User: Which surface does this nanobody cover on its target, a CGCGG family rSAM-modified RiPP protein from Bacillales?

Target sequence: MEKNWSVSLEEDNYINNIELLVNDALTAVSQTAKGFYVNIVTPAKLGNPDDYLTDVLQLHFGNKVDAQFIDQCGCGGYVLRVWKSK

Starting nanobody: QLQLQESGPGLVKPSETLSLTCTVSGGSISSVFYAWSWIRQPPGKGLEWIGHINFIGGPFYNPSLKNRVTISVDTSKNQFSLKLSSVTAADTAVYYCARRRAGKSGYDSRGQGTLVTVSS

Predicted structure:
Amino acid sequence: MEKNWSVSLEEDNYINNIELLVNDALTAVSQTAKGFYVNIVTPAKLGNPDDYLTDVLQLHFGNKVDAQFIDQCGCGGYVLRVWKSK
Amino acid sequence: QLQLQESGPGLVKPSETLSLTCTVSGGSISSVFYAWSWIRQPPGKGLEWIGHINFIGGPFYNPSLKNRVTISVDTSKNQFSLKLSSVTAADTAVYYCARRRAGKSGYDSRGQGTLVTVSS
């Protein structure tokens, strides 16, 4: 994606399968071009995505990414913005 | 029980390519929570990280080696491999494969190690 974009991972199957959520979040980041970000919208029931995504992002991408918890969206989910900085 | 086992030639000629395979049993190489690492210990020296690979984000390499290193994964065989090109005597070391979990320091599993000697 050579643009800023968003992906919603809020469906019920993610609540019961966090590995699937993590896999789809990592895939969205890998598809994001350098210099752009993806907003990853996660289920509110899983709590703050910083608690379970940030370490996995660091594992997979290292210093190529920069993640920031932004806010709760109007849909009720939590938004983690991930910059593809390198 | 997760087990990692290195395999490959123990002797490599200078200028050739060192090639090792790590076979993983008792766990899946495809888990997003883990990265699969190659590390080495030259004689009389500490451990040196060579690189790692994860299933999504691709390989990461030690900058001092990056031009000579390729790490790849074969999910159908539950294996990952190391190729280090243009070897010299400085590449003589015990080579280990290891698993690292996201958010933890160090390795939670490591192979027994295999000595690779670079010599004519």
């Amino acid at each position: 994606m050579e643009k800023n974009w968003s992906v919603s991972l809020e469906e019920d199957n993610y609540i019961n399968n966090i590995e699937l959520l993590v896999n789809d979040a990592l895939t969205a980041v890998s598809q994001t071009a350098k210099g752009f970000y993806v907003n990853i919208v996660t289920p509110a029931k899983l709590g703050n995505p910083d608690d379970y995504l940030t370490d996995v992002l660091q594992l997979h991408f290292g210093n190529k990414v920069d993640a920031q918890f932004i806010d709760q969206c109007g849909c009720g989910g939590y938004v983690l913005r991930v910059w593809k900085s390198k | 029980q997760l087990q990692l086992q290195e395999s490959g030639p123990g002797l490599v000629k200078p200028s050739e390519t060192l090639s090792l395979t790590c076979t993983v049993s008792g766990g899946s190489i495809s888990s997003v929570f883990y990265a699969w690492s190659w590390i080495r210990q030259p004689p009389g020296k500490g451990l040196e990280w060579i690189g790692h690979i994860n299933f999504i984000g691709g390989p990461f390499y030690n900058p001092s080696l990056k031009n000579r290193v390729t790490i790849s994964v074969d999910t159908s065989k539950n294996q990952f491999s190391l190729k280090l090109s243009s070897v010299t005597a400085a590449d003589t070391a015990v080579y280990y494969c290891a698993r690292r979990r996201a958010g933890k320091s160090g390795y939670d599993s490591r192979g027994q190690g295999t000595l690779v000697t670079v010599s004519s």

Advisor: The modelled site is a helical patch formed by target E19, V22, N23, L26, T27 and S30, together with D55, V56, L59, H60 and F61. Numbering is sequential along each chain, with no antibody scheme. All structures and binding effects here are computed, and only experiments could confirm them.

User: What is the expected binding outcome of Y34I, in CDR1?

Advisor: The starting design has no reliable pose, so the partners of binder Y34 are unknown. The substitution probably diminishes binding. The variant cannot be placed reliably either, leaving no contacts to explain the result.

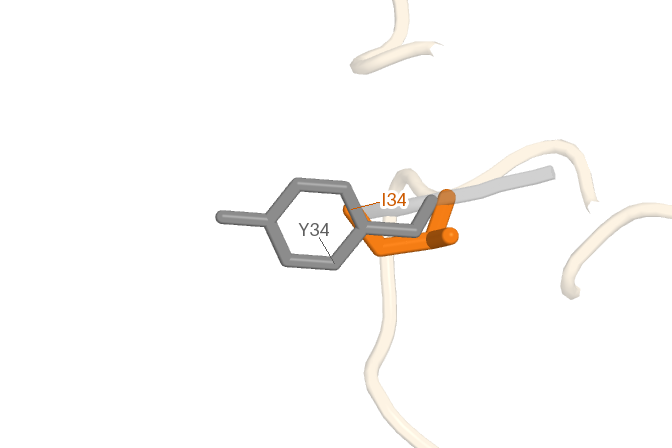
Y34I, with the old binder laid onto the new pose, the old side chain gray and the new one orange; target residues, blue in close-ups, are too distant to be drawn. Dashes in these pictures mark polar contacts in a single prediction; only those that persist from model to model count as bonds in the text.

User: Is G57R, in CDR2, favourable or unfavourable for binding?

Advisor: Binder G57 has no assignable contacts, and the prediction is unfavourable. The pose stays uncertain, though a long, charged arginine could cost space or backbone freedom that glycine provides.

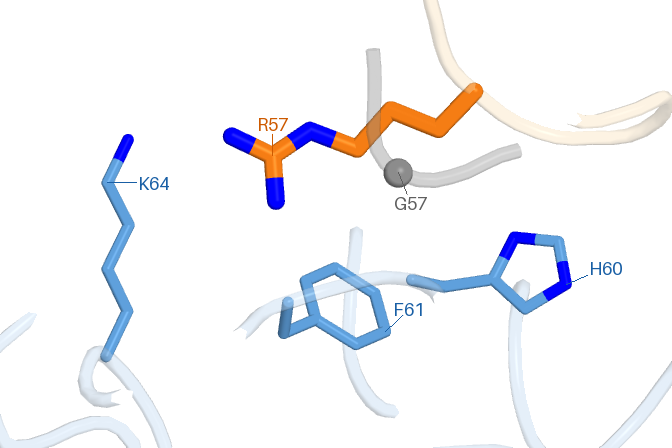
G57R, shown with target H60, F61 and K64.

User: Categorise Y34L: affinity-enhancing, affinity-reducing, or affinity-neutral.

Advisor: This replaces the same CDR1 tyrosine, whose partners are unknown, and is predicted to be affinity-reducing. No dependable pose emerges. Since leucine and isoleucine both lose ground, the tyrosine's ring or hydroxyl may matter.

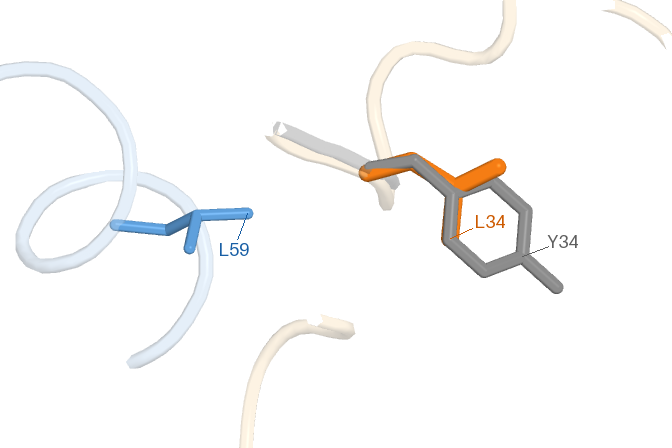
Y34L, shown with target L59.

User: Is the A102V variant a stronger binder than the running best?

Advisor: What binder A102 touches from CDR3 is unresolved in the starting design. The variant is predicted to be weaker, and its placement is also unclear. Valine's branching may be too bulky, but no contacts confirm that.

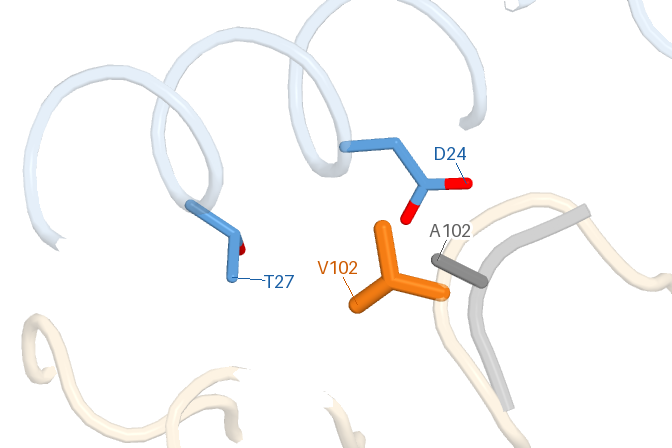
A102V with target D24 and T27, the old binder laid onto the new pose.

User: What should F33K, in CDR1, do to binding?

Advisor: The contacts of binder F33 cannot be read from the starting model. Binding is probably diminished. The variant has no trustworthy pose, so I can only infer that a charged chain is a poor replacement for a hydrophobic ring here.

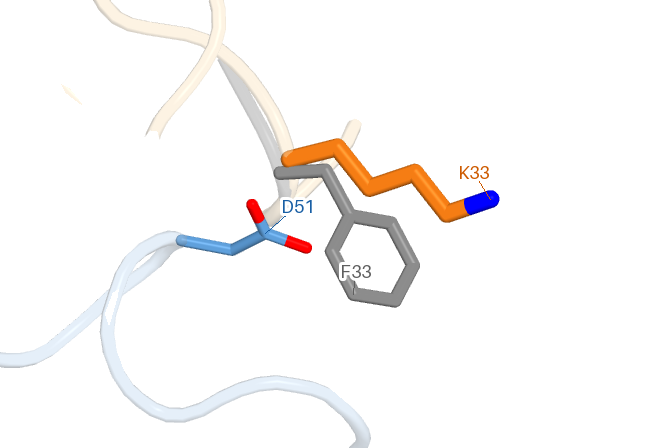
F33K with target D51, the old binder laid onto the new pose.

User: State whether G103R, in CDR3, is favourable or unfavourable.

Advisor: Binder G103 has no established partner. The substitution is computed to be unfavourable, and the unsettled pose offers no explanation. The starting design remains the running best.

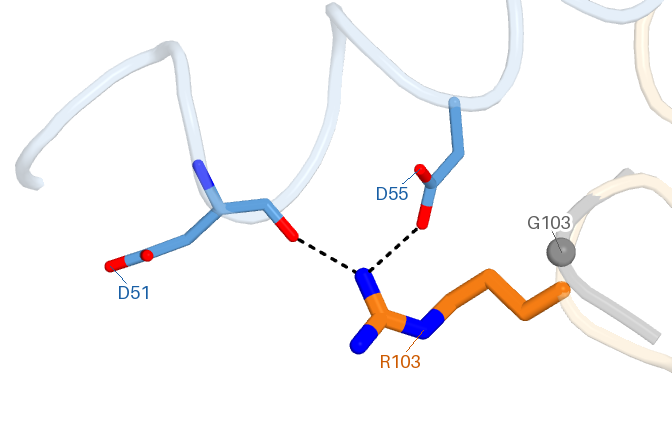
G103R, shown with target D51 and D55.

User: How would you categorise the effect of F55S on affinity?

Advisor: Binder F55 lies in CDR2, with its contacts undetermined. The substitution is predicted to be affinity-enhancing. The nanobody now takes a defined pose, with its S55 just grazing target H60. Because serine contributes so little contact, the gain probably comes from removing an obstructive ring. F55S is carried forward in the running best.

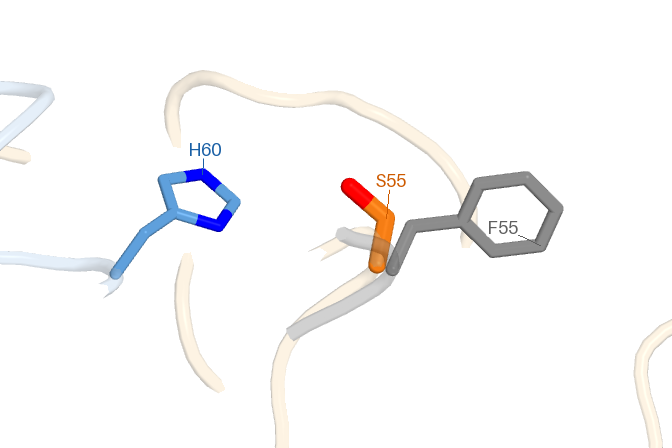
F55S, shown with target H60.

User: Does G57T give a stronger binder than that running best?

Advisor: Binder G57 now lightly brushes target H60 and F61. The variant is predicted to be weaker, and the defined pose is lost. With both threonine and arginine disfavoured, this part of CDR2 may need glycine's small size or its unusual backbone angles.

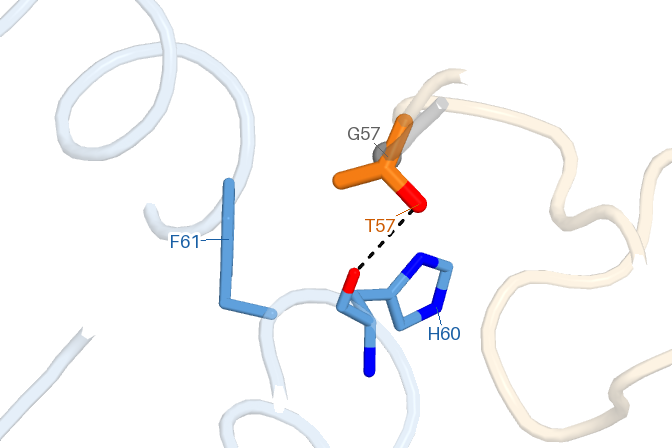
G57T, shown with target H60 and F61.

User: What binding outcome is expected for N54V, in CDR2?

Advisor: Binder N54 hydrogen-bonds to the backbone of target L59 and to target H60, and also rests against that histidine. Binding is probably much improved. Valine gives up those bonds but nestles against both residues, and the backbone of binder I56 gains a hydrogen bond to target H60. A compact hydrophobic group seems to suit this spot better than an amide, which is costly to strip of water. N54V joins F55S in the running best.

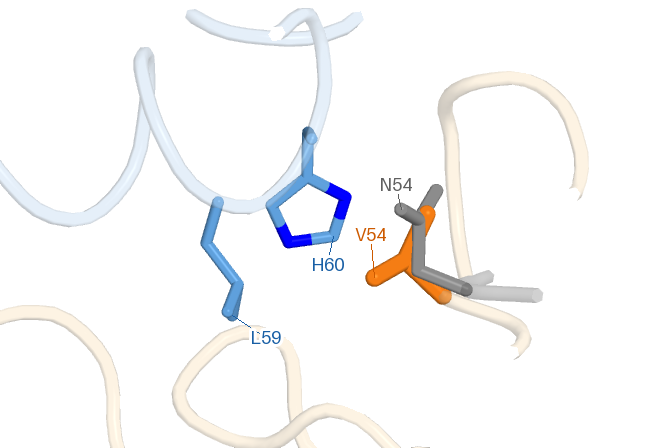
N54V, shown with target L59 and H60.

User: Would I56G be favourable or unfavourable?

Advisor: Binder I56, in CDR2, lies against target N23 and L26 while its backbone bonds to target H60. The prediction is strongly unfavourable. Glycine keeps no stable contact, and binder V32 trades its packing on target N23 for packing on H60. Removing the side chain probably uncovers a hydrophobic spot and loosens the loop that presents the backbone bond.

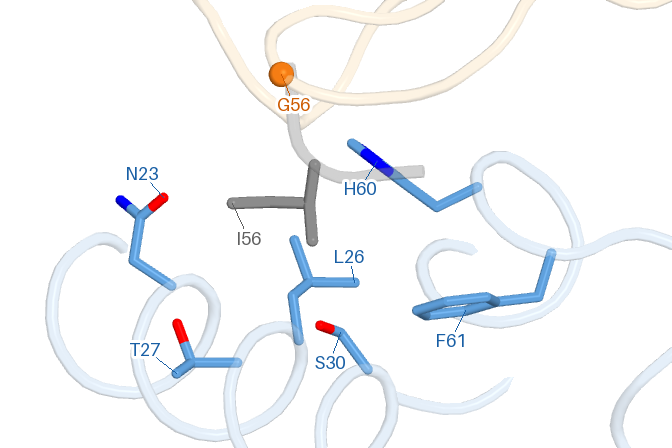
I56G, shown with target N23, L26, T27, S30, H60 and F61.

User: Is F33N affinity-enhancing, affinity-reducing, or affinity-neutral?

Advisor: In the running best, binder F33 covers target E19, V22 and V56. The substitution is modelled as sharply affinity-reducing, and the variant has no reliable pose. As lysine also did worse here, the two target valines likely call for a large nonpolar partner.

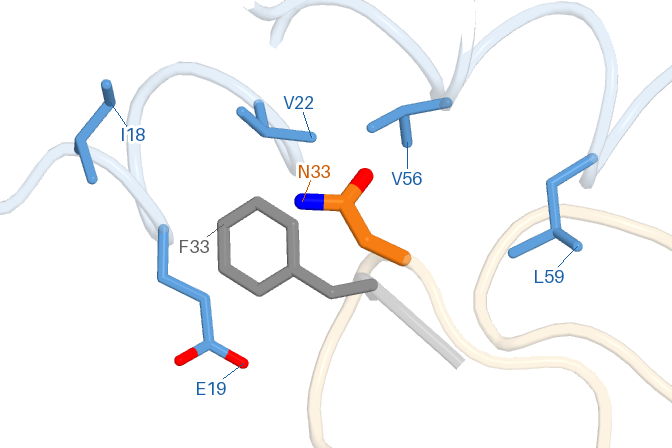
F33N with target I18, E19, V22, V56 and L59, the variant laid onto the earlier design's pose.

User: Is the V54L variant stronger than the running best?

Advisor: Binder V54 sits against target L59 and H60. The variant is predicted to be far weaker. Leucine reaches the same residues, but the pose shifts. Binder A35 leaves target L59, and target H60 loses both its packing with binder F60 and its bond to the binder I56 backbone. Hydrophobicity alone seems insufficient, as the longer side chain probably pushes its neighbours out of place.

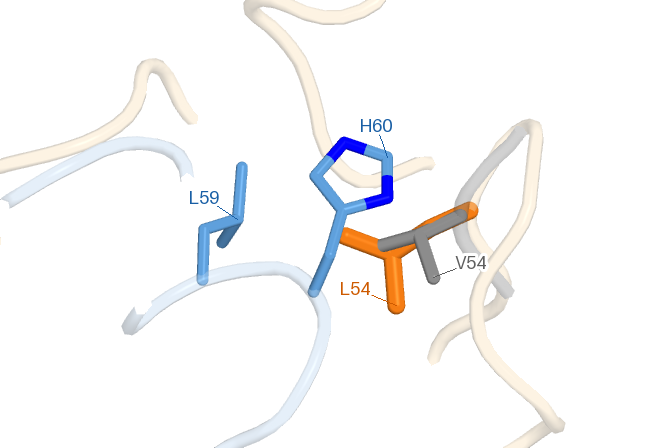
V54L, shown with target L59 and H60.

User: What is the expected outcome of V32E, in CDR1?

Advisor: Binder V32 fits among target E19, V22, N23 and L26, and its backbone hydrogen-bonds to target H60. Binding is probably greatly diminished, and the nanobody can no longer be placed with confidence. Glutamate would bring a charge into a partly hydrophobic site, where target E19 might also repel it.

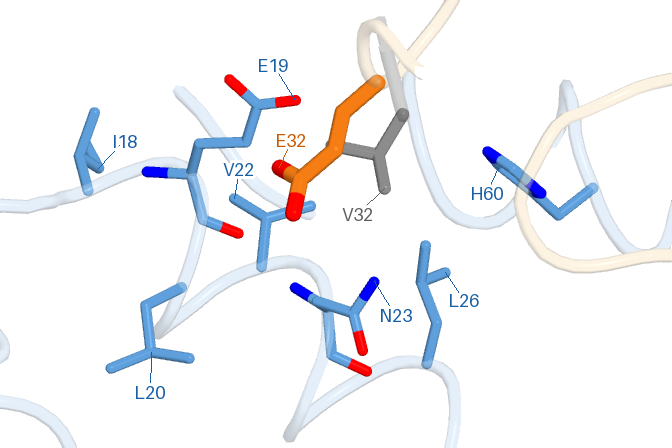
V32E with target residues including E19, V22, N23, L26 and H60, the variant laid onto the earlier design's pose.

User: And is V32N favourable or unfavourable?

Advisor: It replaces that same valine, with its packing from target E19 to L26 and its backbone bond. The prediction is strongly unfavourable, again without a dependable pose. Asparagine is uncharged, so repulsion cannot explain both results. Loss of valine's nonpolar fit is the likelier shared cause.

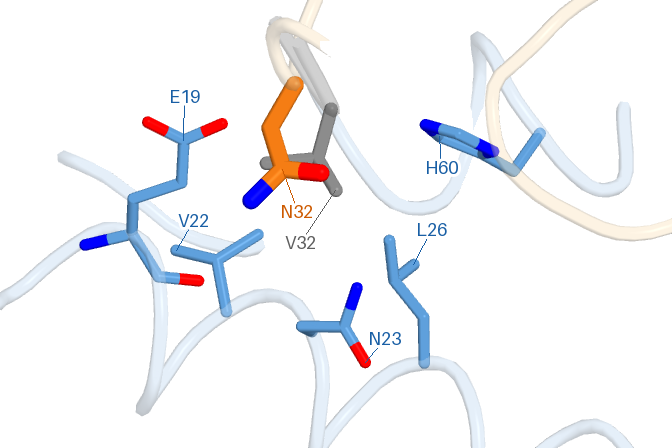
V32N with target E19, V22, N23, L26 and H60, the variant laid onto the earlier design's pose.

User: Which affinity category does S55T fall into?

Advisor: Binder S55 only skims target H60. The substitution looks affinity-neutral in the predictions. Threonine makes the same glancing contact, suggesting that either small polar residue fits where phenylalanine did less well. The running best keeps serine.

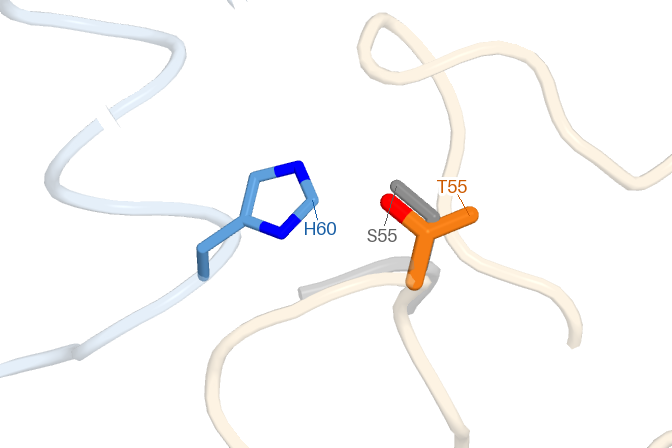
S55T, shown with target H60.

User: Is the F60D variant a stronger binder than the running best?

Advisor: Binder F60, in CDR2, leans on target H60 and F61. The variant is predicted to be stronger. Aspartate holds no steady contact with the target, but the backbone of binder G57 gains a hydrogen bond to target H60. The benefit is probably indirect, with the loop settling more closely around the histidine once the ring is replaced. F60D is kept.

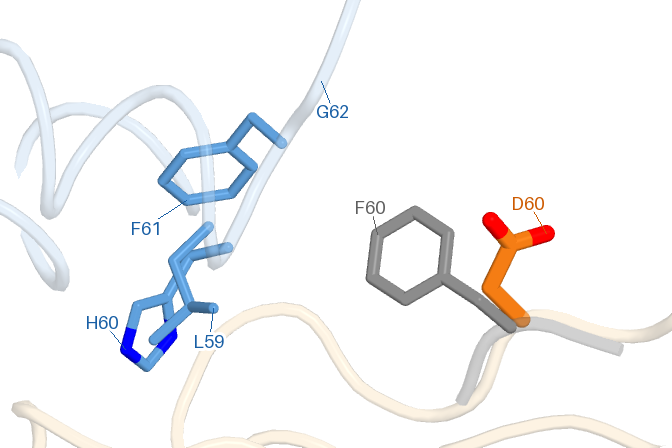
Binder F60D, shown with target L59, H60, F61 and G62.

User: Which design ranks highest overall?

Advisor: The one combining N54V, F55S and F60D. Its predicted binding is far better than that of the starting design, and its interface is modelled with confidence.

Its sequence: QLQLQESGPGLVKPSETLSLTCTVSGGSISSVFYAWSWIRQPPGKGLEWIGHIVSIGGPDYNPSLKNRVTISVDTSKNQFSLKLSSVTAADTAVYYCARRRAGKSGYDSRGQGTLVTVSS

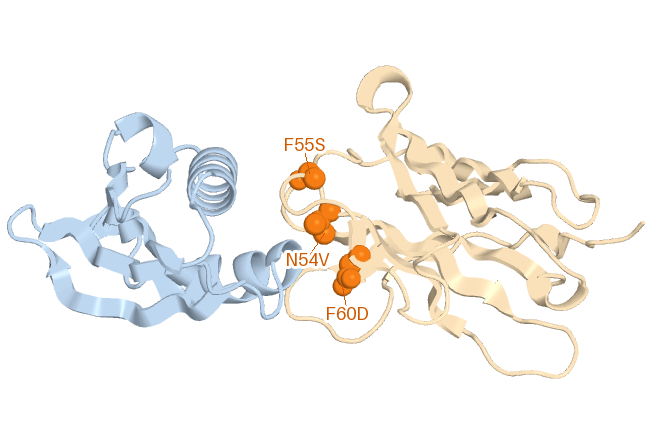
The whole final complex, with the target pale blue, the binder pale orange and the side chains that differ from the start as orange spheres.

User: What does this target want from a binder?

Advisor: The predictions favour closely fitting nonpolar side chains on the helices, with target H60 hydrogen-bonded to the backbone of binder V32, I56 and G57.

In CDR1, they favour binder V32 against target V22, N23 and L26, and the ring of binder F33 against target E19 and V56. In CDR2, they favour a compact valine at binder 54 against target L59 and H60, and the larger binder I56 against target L26 and H60. Two small residues complete the interface: binder A35 meets target L59, and binder A102 meets target D55, V56 and L59.

Around that core, the favoured binder residues are serine or threonine at 55, glycine at 57 and aspartate over phenylalanine at 60, so a position can improve while losing its own contacts.

The predictions argue against polar or charged replacements at binder 32 and 33, leucine at 54, a bulky ring at 55 and removal of the side chain at 56. They also favour keeping binder Y34, A102 and G103 over the alternatives tried, although those comparisons lack a reliable pose to explain them.